The surface this nanobody covers on Replication factor A protein 3 has two parts: a hydrophobic patch of phenylalanines and leucines, largely on helices, and a polar edge where charged strand residues meet the N-terminal tail.

Target: MDTSSPAAIVNGEILNKFVGRRVRTVVQVQRNEGGMVFGQSTDGHQLTIKSAMDIPVSHFMEVYGIAEHNQTIRAEVCTDFGPNFDAKAFDGLCKLANDKFKHLFL

Starting nanobody: QLQLVESGGGLVQAGGSMRLSCAASRNILGSIVGWHRQAPGKQRELVAKIILTGTDYADSVKGRFTISRDNTKNTVYLQMNSLKVEDTAVYYCAAFDASSETLYWGQGTQVTVSS

Backbone model:
Amino acid sequence: MDTSSPAAIVNGEILNKFVGRRVRTVVQVQRNEGGMVFGQSTDGHQLTIKSAMDIPVSHFMEVYGIAEHNQTIRAEVCTDFGPNFDAKAFDGLCKLANDKFKHLFL
Amino acid sequence: QLQLVESGGGLVQAGGSMRLSCAASRNILGSIVGWHRQAPGKQRELVAKIILTGTDYADSVKGRFTISRDNTKNTVYLQMNSLKVEDTAVYYCAAFDASSETLYWGQGTQVTVSS
């Protein structure tokens, strides 16, 4: 399943507004537990990723999936971006996608 | 302070293929990166963009062009297939860094499609 389908770009702060909808976000992995990843969003919130693959601790992972309650995402595709990721740029992008520069790129 | 350098342009016959590269001076994975083009006498237009793994295309190039990236090289590519004379333009790489609210542009690379 490819990730080109429409998905809202979210961080932890706004995830609860998208329950039941497809989202795209990035987490830094803190712990793996058999198909689940516990990680931190770029804005510092704790997220639970269900149906995830094992990703090394400290790596950044893109999660494409369905938002659920309690800061949880049911993953459809997970992509390992490795240990180096510009979290500030992504967090700024989340604000842009939901604010004044939306029309330049969406 | 982000530098973008395009390469890979040149002369190609209609129906041919060409791949453009955009090398960034630093990691741009968290930015929106796009290819734009400007034909003589026309306005610059967005051709393709990539956000993380998500991609989108202008209708005029869907099915023929593919944007992709290699994060280990800080490089974004545009694969152009089934080229048409109408694809003749200068192609520009752009990256938007939302944290600084700055849009960075490369210098452009010429693509010329001959019949």
């Amino acid at each position: 399943m490819d990730t080109s389908s429409p998905a809202a770009i979210v961080n932890g702060e706004i995830l609860n507004k998208f329950v039941g909808r497809r989202v795209r976000t990035v987490v830094q992995v803190q712990r793996n537990e058999g198909g689940m990843v516990f990680g931190q969003s770029t804005d510092g919130h704790q997220l639970t990723i269900k149906s995830a693959m094992d990703i090394p601790v400290s790596h950044f992972m893109e999660v494409y999936g369905i938002a659920e309650h309690n800061q949880t995402i049911r993953a459809e595709v997970c992509t390992d971006f490795g240990p180096n990721f510009d979290a500030k740029a992504f967090d700024g992008l989340c604000k842009l996608a939901n604010d004044k520069f939306k029309h330049l790129f969406l | 302070q982000l530098q973008l350098v395009e390469s890979g342009g040149g002369l190609v016959q209609a129906g041919g293929s060409m791949r453009l590269s955009c090398a960034a001076s630093r990691n741009i994975l968290g930015s929106i990166v796009g290819w734009h083009r400007q034909a003589p006498g026309k306005q610059r237009e967005l051709v393709a963009k990539i956000i993380l793994t998500g991609t989108d295309y202008a209708d005029s190039v869907k099915g023929r062009f593919t944007i992709s990236r290699d994060n280990t090289k800080n490089t974004v590519y545009l694969q152009m297939n089934s080229l048409k004379v109408e694809d003749t333009a200068v192609y520009y790489c752009a990256a938007f860094d939302a944290s600084s609210e700055t849009l960075y542009w490369g210098q452009g690379t010429q693509v010329t499609v001959s019949s």

Numbering is sequential along each chain, not by an antibody scheme. Structures and binding changes alike come from a model's assessment of each interface, not from measurement.

Initially, the binder's L29, I32, L52 and F96 lie against the hydrophobic patch, while its T53 hydrogen-bonds to the polar edge. Each round is compared with the parent sequence, the best design so far.

## Round 1: G30V

G30V would impair recognition of the target. True?

Prediction: Not true; recognition would improve.

This CDR1 glycine only grazes the target. Valine packs against target F85, A89, F90 and L93, probably filling a hydrophobic hollow. Although binder L52 loses target V26 and binder F96 loses target F101, G30V enters the parent sequence.

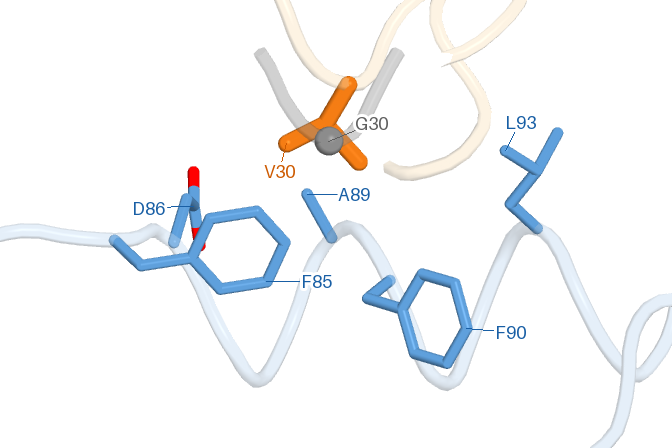
G30V, with the old residue in gray, the new in orange, and target F85, A89, F90 and L93 in blue. Only one of the repeated predictions is pictured each time, with dashes for its possible hydrogen bonds; the description keeps to bonds found in a majority of the models.

## Round 2: L52K

With L52K, is binding tightened or loosened?

Prediction: Greatly loosened, by the look of it.

In CDR2, L52 rests against target F81, F85 and F90, as well as R24 and E62. With lysine, the nanobody cannot be placed reliably. Burying a charge among aromatic rings is a plausible cause, and leucine stays.

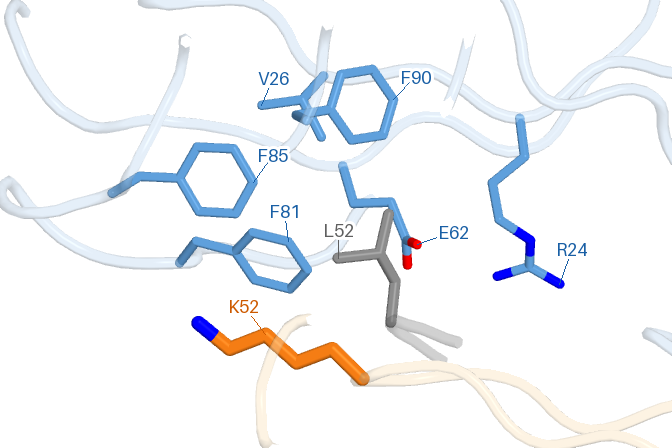
L52K beside target R24, E62, F81, F85 and F90.

## Round 3: G54S

Should we worry that G54S might wreck binding?

Prediction: No, it seems to leave binding alone.

Like glycine, serine at this CDR2 position merely brushes target T3 and R24. Binder I51 and L52 lose their packing with target I9 and E62, respectively, at no evident cost. The parent sequence is unchanged.

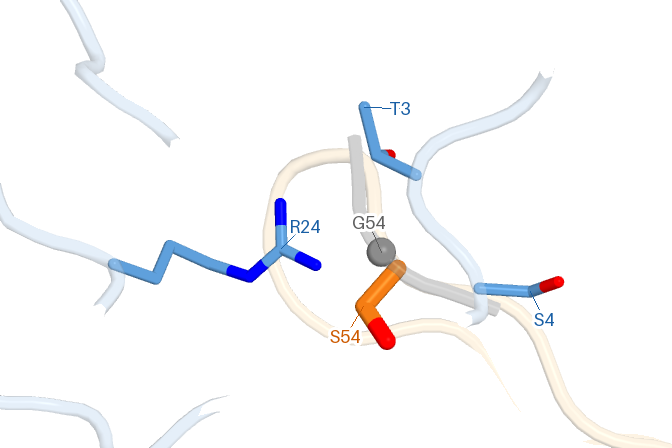
G54S near target T3, S4 and R24.

## Round 4: L52F

Do we expect the L52F variant to keep, gain or lose binding?

Prediction: Likely to lose a great deal.

Phenylalanine is hydrophobic too, yet no dependable bound arrangement emerges. Perhaps its larger, rigid ring cannot fit where leucine sits among target F81, F85 and F90. The substitution is dropped.

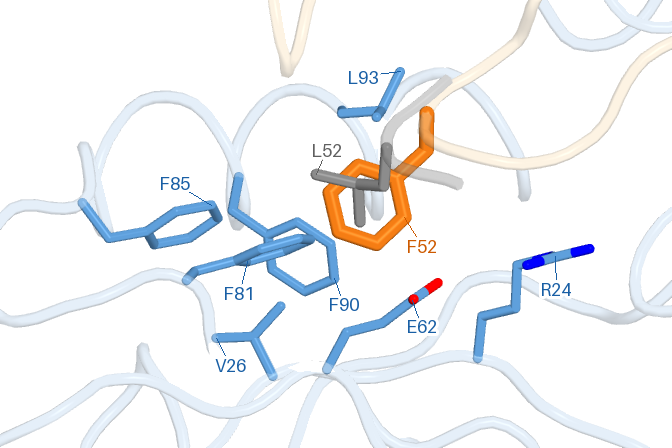
L52F with target F81, F85, F90 and L93.

## Round 5: A98V

Is it true that A98V would impair recognition?

Prediction: No, recognition would improve.

In the parent sequence, this CDR3 alanine scarcely reaches the target helix. Valine's two extra carbons settle against target G92, L93 and L96, plausibly helped by the room that G92 leaves. Binder F96 gives up target L96, but A98V is carried forward.

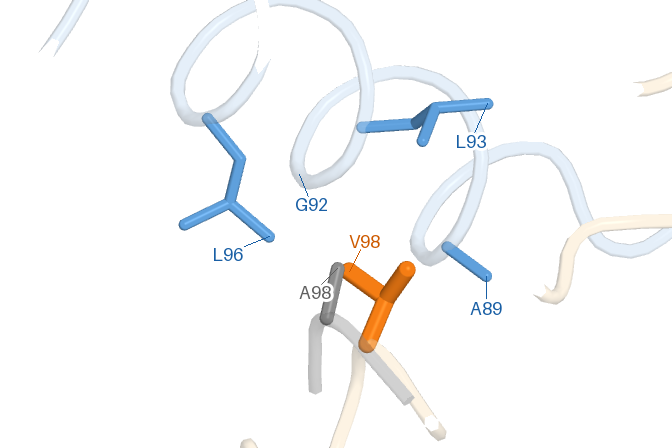
A98V opposite target A89, G92, L93 and L96.

## Round 6: S31D/I32P/T55I

Does S31D/I32P/T55I tighten binding or loosen it?

Prediction: It appears to tighten it.

In CDR1, position 31 has no lasting contact before or after, and proline keeps isoleucine's packing with target L93 and F105 while losing L104. In CDR2, I55 newly skims target S4. Binder L52 also gains target L93, and binder E101 gains target L96.

Proline may steady its loop, but no single substitution can take the credit. All three are kept.

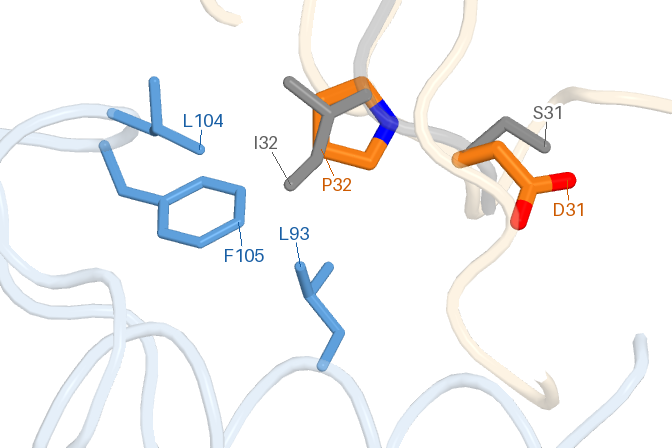
I32P and S31D with target L93, L104 and F105.

## Round 7: L29A

Is there reason to fear that L29A harms binding?

Prediction: Yes, binding is expected to worsen.

Leucine in CDR1 spans target F81 and F85, whereas alanine reaches only F81. Binder V98 also loses target L96. A new contact between binder L46 and target L106 apparently cannot compensate, so leucine remains.

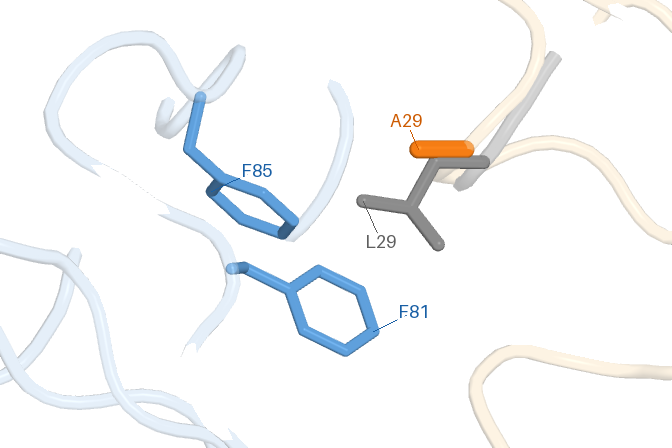
L29A next to target F81 and F85.

## Round 8: I51V/G54L/D56G

Will the I51V/G54L/D56G variant keep, gain or lose binding?

Prediction: Likely to gain binding.

All three lie in CDR2. The shorter V51 retains target L93 but releases F105. L54 leans on target R24, which glycine hardly touched, and position 56 still has no stable partner. Binder I55 adds a backbone hydrogen bond to target S4.

The loop may now sit better along the polar edge, though the contributions cannot be separated. The set joins the parent sequence.

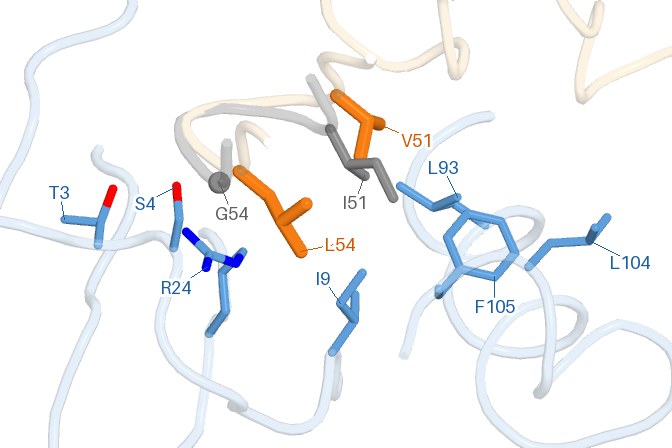
I51V and G54L with target S4, R24, L93 and F105.

## Round 9: V98A

V98A would impair recognition: true or false?

Prediction: True, recognition would suffer.

Alanine retains target G92 but loses L93 and L96. Even though binder F96 and L103 pick up target F105, valine's fuller coverage of the helix again seems to matter. Valine stays.

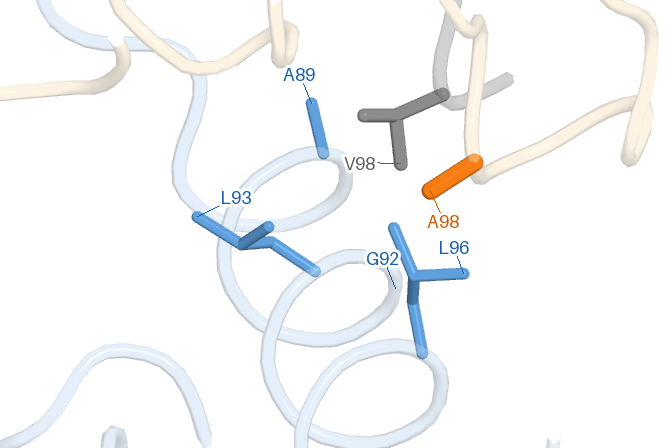
V98A facing target G92, L93 and L96.

## Round 10: L54R

With L54R, is binding tighter or looser?

Prediction: Seemingly neither.

Arginine preserves leucine's packing against target R24 and adds a hydrogen bond to the backbone of target F105. It also puts two positive charges close together, which may cancel the benefit. The parent sequence keeps leucine.

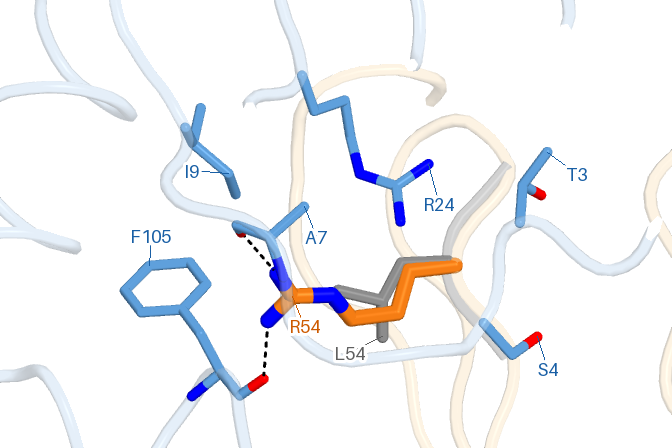
L54R near target S4, R24 and F105.

## Round 11: V30I

Should V30I make us anxious about binding?

Prediction: Yes, binding should weaken.

Isoleucine keeps target F85, A89 and L93, but trades F90 for D86. One extra carbon may prevent it from seating in the hollow. Despite a new hydrogen bond from binder K49 to the backbone of target L106, V30I is set aside.

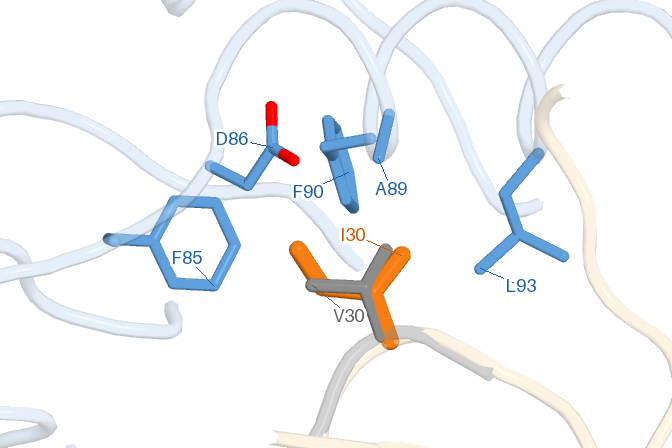
V30I among target F85, D86, A89, F90 and L93.

## Round 12: V30A

What do we expect of V30A: binding kept, gained or lost?

Prediction: Likely to lose binding.

Alanine holds target F85, A89 and F90 but falls short of L93. In CDR3, V98 loses target L93, and both V98 and F96 lose target L96, while CDR2's L54 gains target S4. Underfilling the hollow seems to loosen nearby packing, so valine is retained.

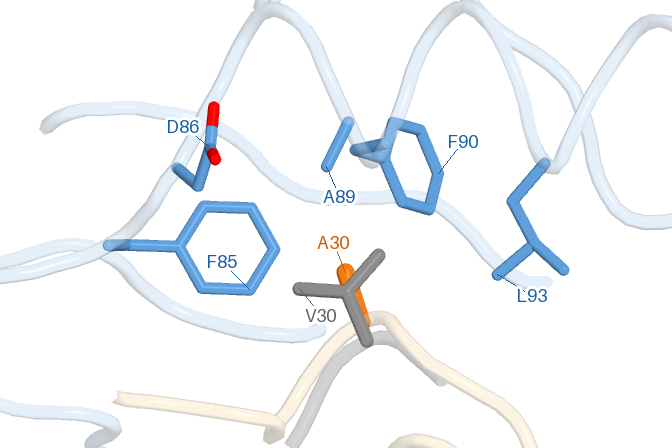
V30A with target F85, A89, F90 and L93.

## Round 13: T53Q

Suppose someone claims that T53Q impairs recognition. Would that hold?

Prediction: Yes, recognition would be severely impaired.

This CDR2 threonine hydrogen-bonds through its side chain to target T3, R24 and E62. Glutamine still packs against target E62, T79 and F81, but loses all three bonds and a backbone bond to T3. Being polar is apparently insufficient when the polar group sits farther from the backbone. Threonine stays.

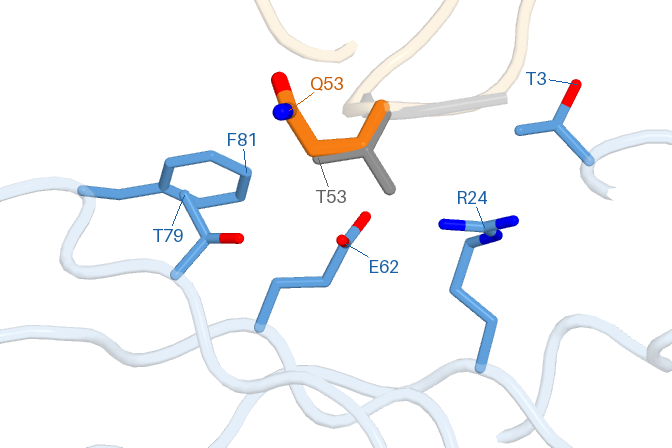
T53Q amid target T3, R24, E62, T79 and F81.

## Round 14: L29W/P32W/T53L

Is binding tightened or loosened by L29W/P32W/T53L?

Prediction: Sharply loosened, it seems.

There is no trustworthy complex from which to read new contacts. The tryptophans may crowd target F81/F85 and L93/F105, where binder L29 and P32 sit, and leucine lacks threonine's hydroxyl. The blame cannot be apportioned, and none is kept.

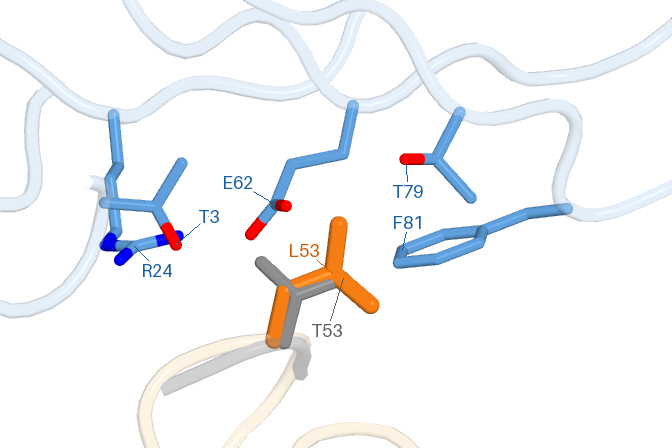
T53L with target T3, R24, E62, T79 and F81.

## Round 15: V30Y

Need we worry that V30Y might wreck binding?

Prediction: Yes, binding is expected to be far worse.

Tyrosine hydrogen-bonds to the backbone of target D86 but loses valine's contacts with F90 and L93. The nanobody shifts, probably because the ring is too large. Binder L29 leaves target F81 and F85, and binder T53 loses its backbone bond to target T3. New packing by binder P32, H36 and K49 does not rescue the variant, which is discarded.

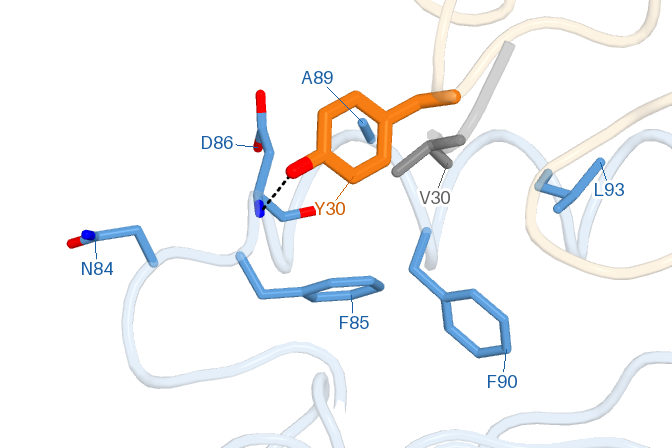
V30Y beside target F85, D86, A89, F90 and L93.

## Round 16: I55H

Is the I55H variant expected to keep, gain or lose binding?

Prediction: Likely to keep it.

Histidine loses the backbone hydrogen bond to target S4 and only lightly touches target D2 and S4, suggesting that this bond contributes little. The parent sequence stands.

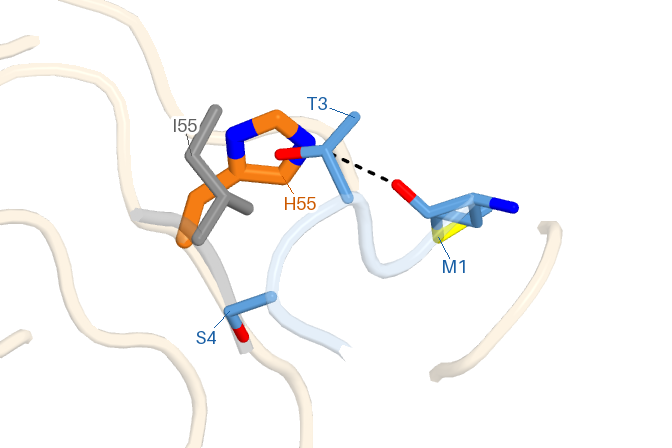
I55H near target M1, T3 and S4.

## What the target favors

The best design emerges from round 8 and carries G30V/S31D/I32P/I51V/G54L/T55I/D56G/A98V. It is predicted to bind far better than the starting nanobody, with a confidently modelled interface.

Final nanobody: QLQLVESGGGLVQAGGSMRLSCAASRNILVDPVGWHRQAPGKQRELVAKIVLTLIGYADSVKGRFTISRDNTKNTVYLQMNSLKVEDTAVYYCAAFDVSSETLYWGQGTQVTVSS

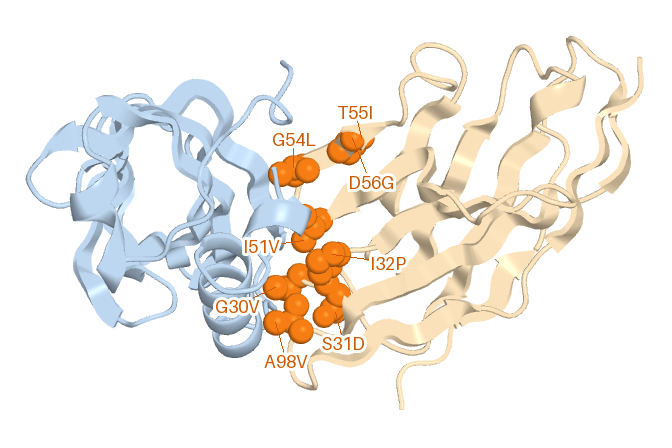
The final complex, with the target pale blue, the binder pale orange, and side chains that differ from the start as orange spheres.

The predictions favor closely fitted aliphatic side chains on the hydrophobic patch. Binder L29 covers target F81 and F85, binder V30 and L52 share target F85, F90 and L93, and binder V98 lies over target G92, L93 and L96. Binder P32 and V51 also meet target L93, although their individual value is untested.

At the polar edge, the predictions favor threonine at binder position 53, its hydroxyl linking target T3, R24 and E62. Binder positions 54 and 55 are more forgiving. The changes to avoid in the binder are trimming 29, 30 or 98 to alanine, enlarging 30 beyond valine, putting lysine or a bulky ring at 52, and giving up the short hydrogen-bonding side chain at 53.